Editing a minibinder against a DUF5615 protein

The target was a DUF5615 domain-containing protein, or possibly a single domain of it. Its binding site combined a beta strand with neighboring helices and loops, and the binder was a 66-residue miniprotein. Every structure and binding outcome I describe was computed, and none was measured.

The target sequence: MALAYYFDVHIPRAIKNGLLLKGIDVLTSQDDDTSLLSDFEILKRATEKNRVMVSFDDDLLSIAANLISKGDKFGGLIYAHPMRITIGKCVKDLELIALSLLPDEMKNQIIFLPLKSDV

The starting binder: MTKEEYIELAKEYAKIISKNGKGSLYIFFSKNGPIVMFTRDEEAKEKRKKIFEELLGEVTEYEIKI

Co-folded model of the target and the binder:
Amino acid sequence: MALAYYFDVHIPRAIKNGLLLKGIDVLTSQDDDTSLLSDFEILKRATEKNRVMVSFDDDLLSIAANLISKGDKFGGLIYAHPMRITIGKCVKDLELIALSLLPDEMKNQIIFLPLKSDV
Amino acid sequence: MTKEEYIELAKEYAKIISKNGKGSLYIFFSKNGPIVMFTRDEEAKEKRKKIFEELLGEVTEYEIKI
Repeated sequence: MALAYYFDVHIPRAIKNGLLLKGIDVLTSQDDDTSLLSDFEILKRATEKNRVMVSFDDDLLSIAANLISKGDKFGGLIYAHPMRITIGKCVKDLELIALSLLPDEMKNQIIFLPLKSDV
Repeated sequence: MTKEEYIELAKEYAKIISKNGKGSLYIFFSKNGPIVMFTRDEEAKEKRKKIFEELLGEVTEYEIKI
């Protein structure tokens, strides 16, 4: 069973659309009507939905790192700096992760994109 | 990006994380590119490393302590 994703408001729609075309389940803050929630609240919301959070936001990265350091549980985070990844590379990497890992294997960790060095 | 450039990128991530977190950033280098993860738990790191080796082939681990 492929991972399902939760996108924060900053993720370009083209990335969502690229993943949906590949059959990957994506819910966005816009879809879930959570665009005004705090970073902690949105991370908690993604976990409640059994989804892995995807974000370009350094503040979300810091919150997830703090949860891990304290031993607090969450559904996991995939982070990228938007200036260091293309839309196409982001779609390919997110597809690979979704098809390769189980939800339990993503819990309580952060994976950083990009995955391949040649892009 | 070269291996050295990924290590420098990971150090930038480590600076952000160190403000609020303790643990280690791990880079798993493979033919299919690096995967960077953050954890404080060595058992969790070893478990994920095995998964990545199954997916990507043999990996070389690099650690940045925070």

At the start, the binder's second strand paired with the target's strand at Ile110 and Phe112. Its first helix lay across target Leu61, Ala65, Tyr79 and Arg84, while its second reached target Ser100, Leu101 and Glu105. Each edit was made on the best binder so far, which I call the parent.

Once tyrosine 13 went to phenylalanine and isoleucine 17 to valine, the binder was predicted to grip more loosely than the parent. These first-helix residues had both touched target Phe112, with Tyr13 also meeting target Tyr79, and Ile17 target Leu61 and Ala65. Removing a hydroxyl and a methyl group may have loosened that fit.

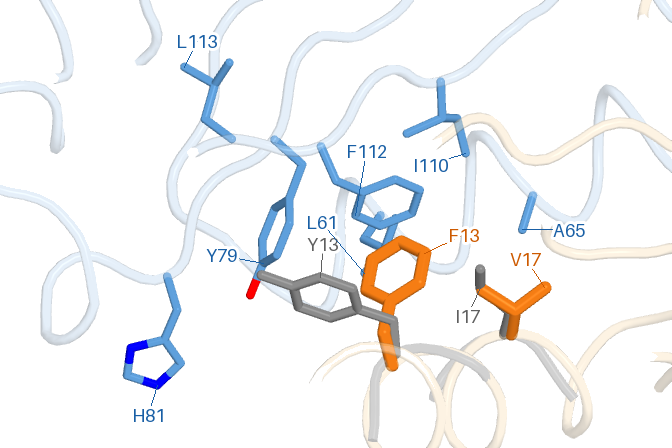
Tyrosine 13 to phenylalanine and isoleucine 17 to valine are overlaid on the parent's pose, with old side chains gray, new ones orange, and target residues including Leu61, Tyr79 and Phe112 blue. The close-ups each come from a single predicted structure, whose polar contacts are dashed; only those that persist from model to model count as bonds in the text.

Changing glycine 21 to arginine and phenylalanine 52 to alanine made for a worse predicted binder. Gly21, in a loop, had only grazed target Ala65 and Ser69, as Phe52 in the second helix had grazed target Leu101 and Ile111. Such light contacts did not explain the loss.

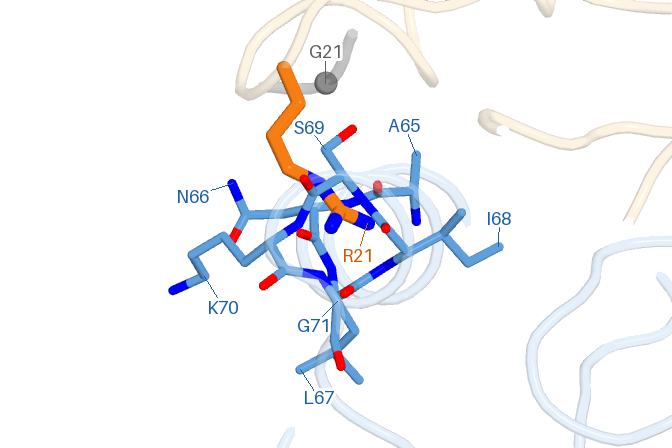
Glycine 21 to arginine is overlaid on the parent's pose near target Ala65 and Ser69.

As I read the prediction, tyrosine 6 to phenylalanine with tyrosine 13 to arginine was a loss for binding. Binder Tyr6 had hydrogen-bonded to the backbone of target Lys116, which a phenylalanine side chain cannot do, while arginine brought charge to a position facing aromatic rings. Either could have been responsible.

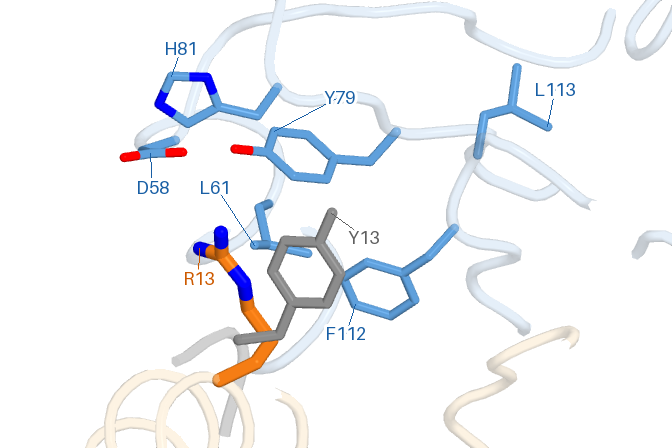
Tyrosine 13 to arginine appears beside target Tyr79 and Phe112.

According to the prediction, isoleucine 16 to leucine and isoleucine 17 to tyrosine made the binder worse at holding the target. Both isoleucines had rested against target Leu61. Tyrosine may have been too bulky there, though no reliable pose emerged to confirm it.

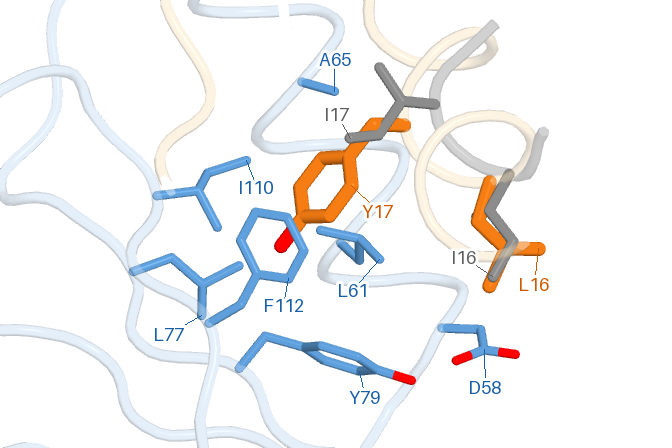
Isoleucine 16 to leucine and isoleucine 17 to tyrosine are overlaid on the parent's pose near target Leu61, Ala65 and Phe112.

Computed binding after changing leucine 9 to glutamate was about the same, so the parent stayed. This first-helix position kept its packing against target Arg84 and added a salt bridge, while binder Tyr6 lost contact with target Ser117. Exposed charge pairs often earn little, because water competes for both partners.

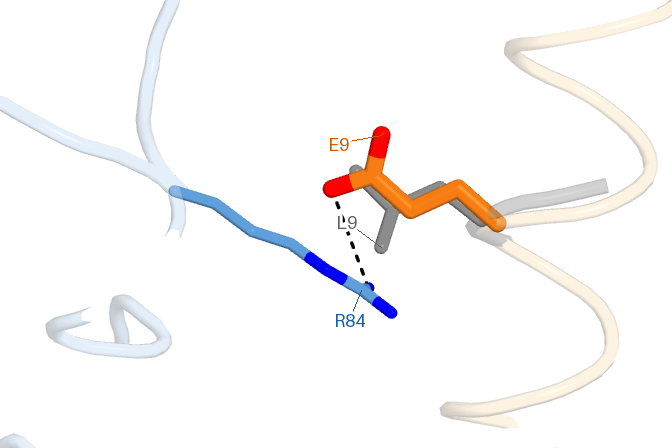
Leucine 9 to glutamate appears beside target Arg84.

Against the parent, phenylalanine 52 to threonine likely tied on modelled binding, and it was not kept. The new pose was uncertain, but the ring had only brushed target Leu101 and Ile111, so there may have been little to lose.

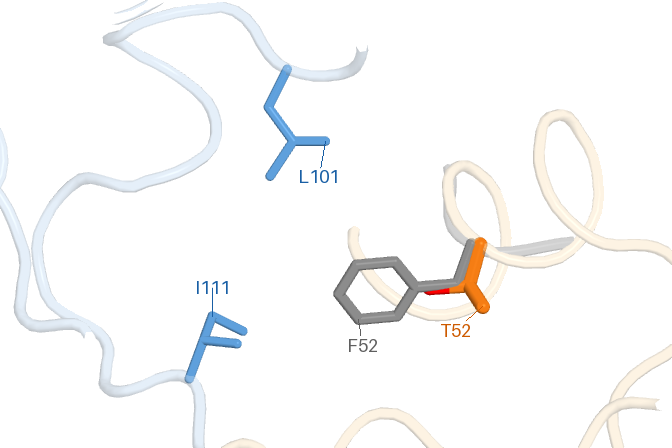
Phenylalanine 52 to threonine is shown with target Leu101 and Ile111.

Once asparagine 20 was changed to leucine, the expected grip was looser than the parent's. This first-helix residue had leaned on target Asn66 and shared a hydrogen bond with it involving the backbone. A greasy side chain probably suited that polar neighbor less well.

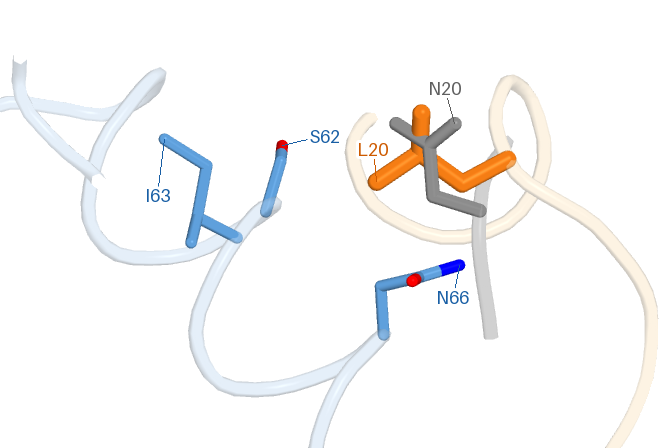
Asparagine 20 to leucine appears near target Ser62 and Asn66.

The design with tyrosine 13 to arginine and lysine 22 to leucine was computed to bind worse. Binder Lys22, in a loop, had made a backbone hydrogen bond to target Ser69, which leucine could in principle preserve. That made me suspect arginine against the target's aromatic patch, although it was never tested alone.

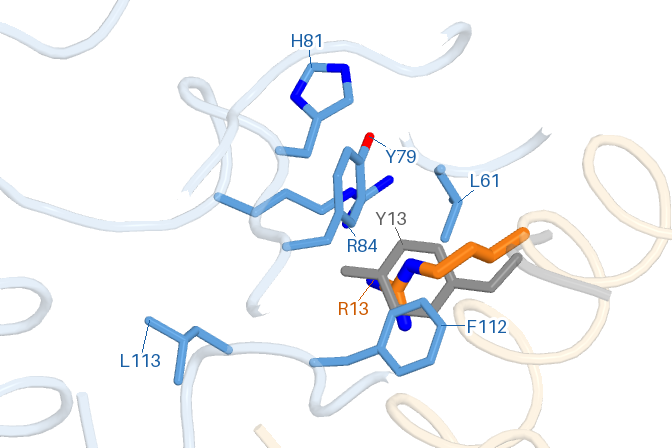
Tyrosine 13 to arginine is overlaid on the parent's pose near target Tyr79, Arg84 and Phe112.

To my eye, leucine 9 to tyrosine was a non-event for predicted binding, and the parent remained. The tyrosine could not be placed reliably. With leucine, glutamate and tyrosine faring alike, the position facing target Arg84 seemed permissive.

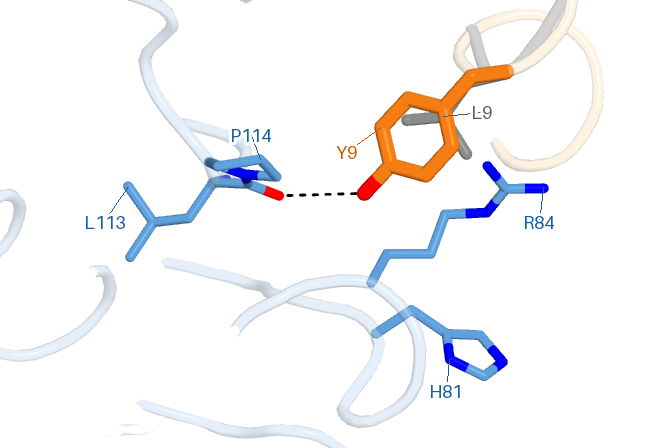
Leucine 9 to tyrosine is shown with target His81 and Arg84.

By the prediction, methionine 37 to lysine and leucine 55 to aspartate left the binder less able to hold the target. Met37 on the binder's pairing strand had touched target Gln109, and Leu55 on its second helix had touched target Ser100. Both edits put charge at packing positions, where shedding water may have been costly.

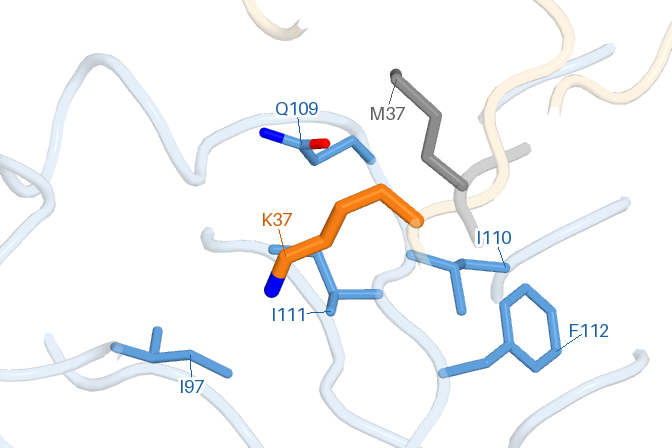
Methionine 37 to lysine is overlaid on the parent's pose near target Gln109 and Ile111.

Modelled binding after changing tyrosine 6 to asparagine and valine 36 to methionine was stronger, and this design became the parent. Binder Asn6 made no lasting target contact, while Met36 kept valine's backbone hydrogen bond and packing with target Phe112. The longer, flexible methionine may have fitted that ring better, but the contacts did not establish which edit helped.

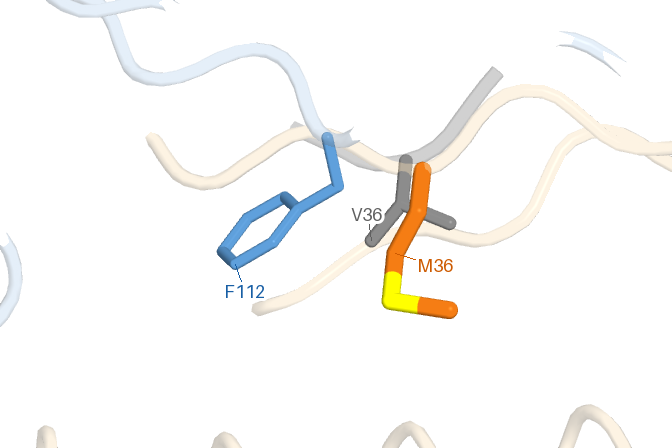
Valine 36 to methionine appears beside target Phe112.

Against this parent, leucine 25 to alanine lost heavily on predicted binding. Leu25 had reached from the binder's first strand to target Phe112. Cutting it back to a methyl group probably left a cavity beside that ring, and the binder no longer settled into a dependable pose.

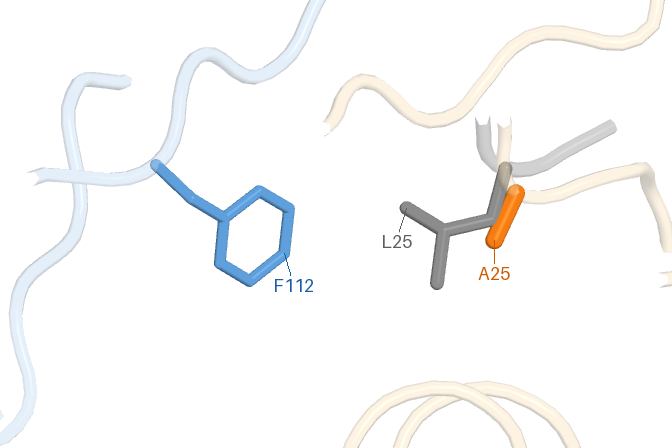
Leucine 25 to alanine is shown with target Phe112.

Once tyrosine 13 went to threonine and proline 34 to alanine, the binder was expected to grip about as tightly as the parent, which stayed. Thr13 kept target Phe112 but lost target Tyr79, Ala34 only skimmed target Lys116, and binder Ile17 left target Leu61. New contacts may have compensated: binder Met1 and Asn20 formed backbone hydrogen bonds with target Asp118 and Ser69, respectively, and binder Leu56 met target Lys116.

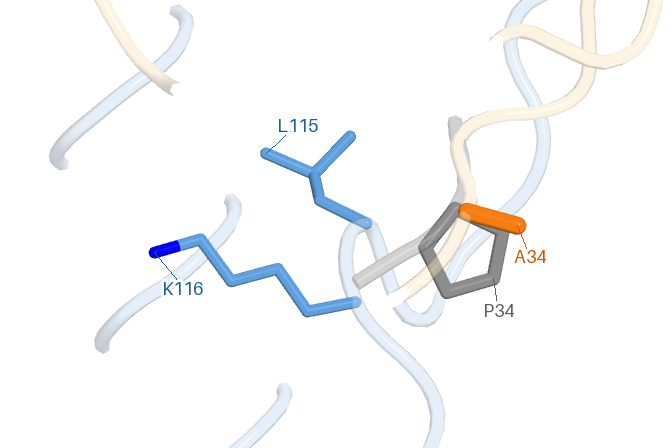
Proline 34 to alanine appears near target Leu115 and Lys116.

Changing proline 34 to valine made for a far better predicted binder, and the edit was carried forward. On the pairing strand, proline had rested against target Lys116, whereas valine formed a backbone-to-backbone hydrogen bond with target Leu115. Valine has the amide hydrogen that proline lacks, but so does alanine, which had brought no gain alongside the threonine edit. Valine's branched, strand-favoring shape may therefore have mattered too.

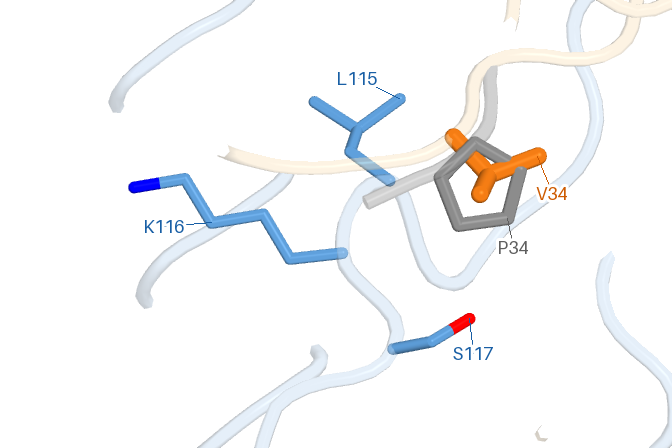
Proline 34 to valine is shown with target Leu115, Lys116 and Ser117.

The way I saw it, phenylalanine 38 to proline was a large loss for computed binding. Binder Phe38 had nestled among target Ala65, Ile68, Ile110 and Phe112, pairing its backbone with that of Ile110. Proline removed both the ring and the amide hydrogen, probably damaging packing and strand pairing at once.

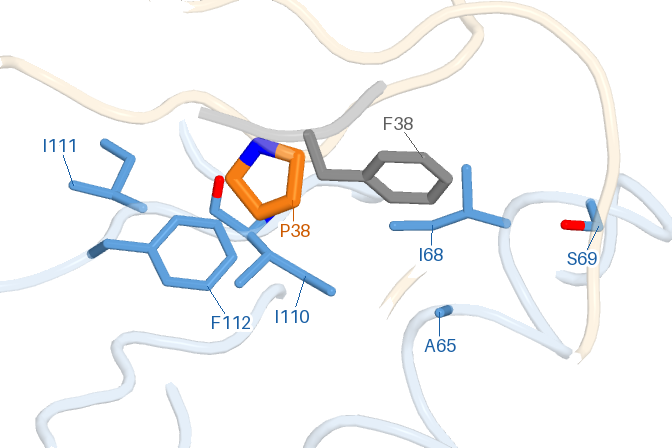
Phenylalanine 38 to proline is overlaid on the parent's pose near target Ala65, Ile68, Ile110 and Phe112.

According to the prediction, arginine 40 to asparagine and leucine 56 to phenylalanine made the binder better at holding the target, and both were kept. At loop position 40, the packing and the hydrogen bond to the target's backbone shifted from Ser69 to Ile68. In the binder's second helix, Leu56 had scarcely reached target Lys116, whereas Phe56 lay against target Leu96. Either the shorter polar link or the new hydrophobic contact could have supplied the gain.

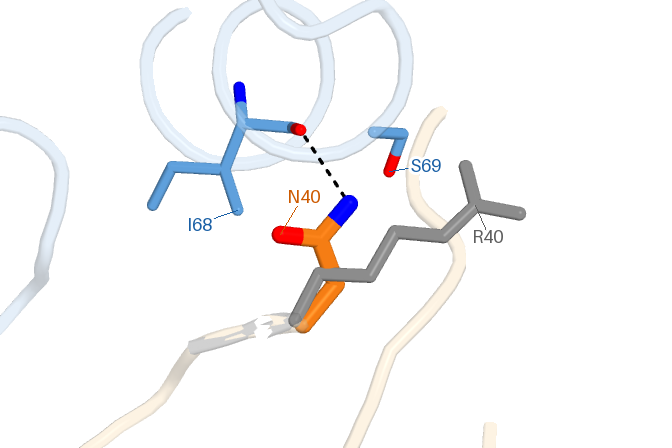
Arginine 40 to asparagine appears beside target Ile68 and Ser69.

Predicted binding after changing alanine 44 to isoleucine and arginine 48 to serine was stronger, giving a new parent. In the binder's second helix, Ile44 reached target Asn108 and Gln109, where alanine had made no steady contact. Ser48 hydrogen-bonded to target Gln109, replacing arginine's packing there and its contacts with target Glu105. Moving bulk one turn along the helix may have improved the fit, though neither edit was tested separately.

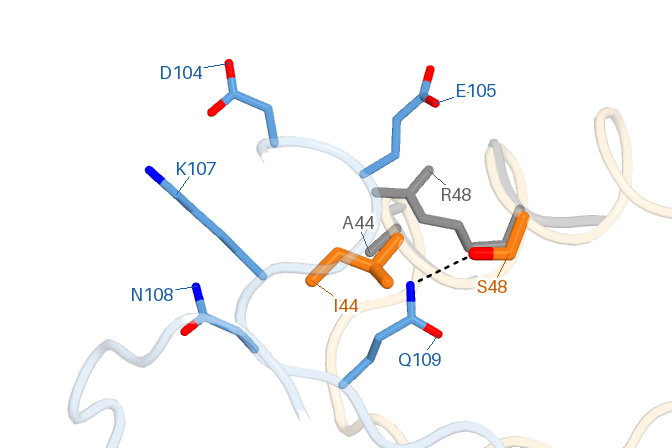
Alanine 44 to isoleucine and arginine 48 to serine are shown with target Glu105, Asn108 and Gln109.

Against that parent, leucine 25 to glutamine with valine 34 to glutamate lost by a wide margin on modelled binding. Glutamine put a polar group where leucine had covered target Phe112. Binder Val34 by then touched target Pro114, Leu115 and Lys116 only lightly, without its earlier hydrogen bond, but replacing it may still have unsettled the strand.

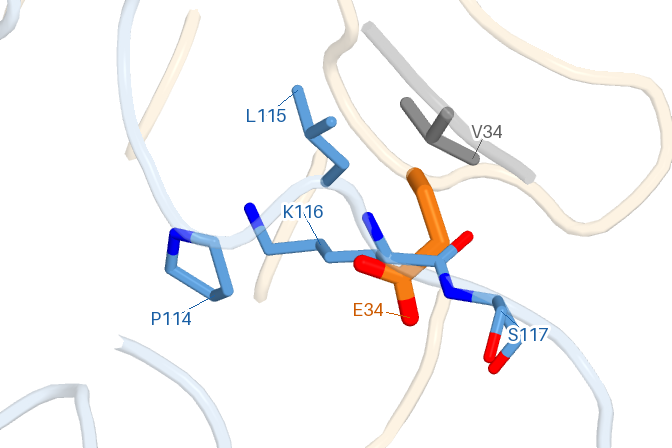
Valine 34 to glutamate is overlaid on the parent's pose near target Pro114, Leu115 and Lys116.

Once leucine 25 went to phenylalanine and isoleucine 51 to phenylalanine, the predicted grip was looser than the parent's. Binder Phe25 still met target Phe112, Phe51 kept target Leu101 while trading Glu105 for Ser100, and binder Phe52 gained target Ile111. These contacts did not explain the loss, though the larger rings may have caused crowding.

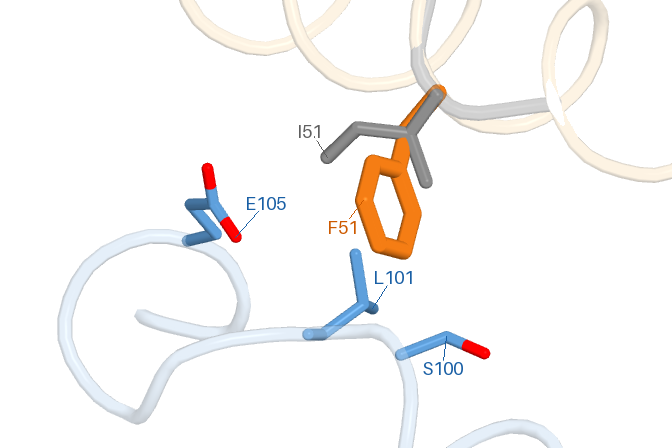
Isoleucine 51 to phenylalanine appears near target Ser100, Leu101 and Glu105.

The best design overall carried tyrosine 6 to asparagine, proline 34 to valine, valine 36 to methionine, arginine 40 to asparagine, alanine 44 to isoleucine, arginine 48 to serine and leucine 56 to phenylalanine. It was predicted to bind far better than the starting binder, with a confidently modelled interface.

Its sequence: MTKEENIELAKEYAKIISKNGKGSLYIFFSKNGVIMMFTNDEEIKEKSKKIFEELFGEVTEYEIKI

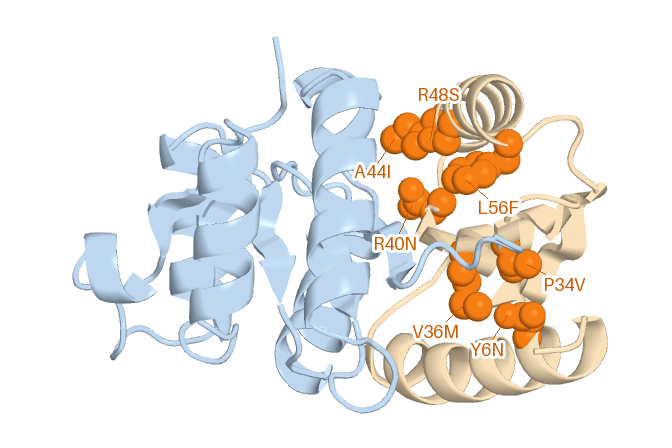
The whole final complex shows the target in pale blue and the binder in pale orange, with side chains that differ from the start as orange spheres.

So what did this target want? The predictions favored a binder strand paired with target Ile110 and Phe112, with hydrophobic side chains gathered around the Phe112 ring. On the binder, the clearest cases were leucine at 25, phenylalanine at 38 and a strand-friendly valine at 34, along with polar asparagine at 20 facing target Asn66. Paired edits gave less direct support to methionine at 36, isoleucine at 17, compact hydrogen-bonding residues at 40 and 48, and larger hydrophobic ones at 44 and 56.

Binder positions 9 and 52 tolerated the single edits tried. The predictions argued against proline in the pairing strand and against shrinking residue 25. More tentatively, they disfavored charge at 13, 34, 37 and 55, a polar residue at 25, and aromatic rings in place of the aliphatic side chains at 17, 25 and 51.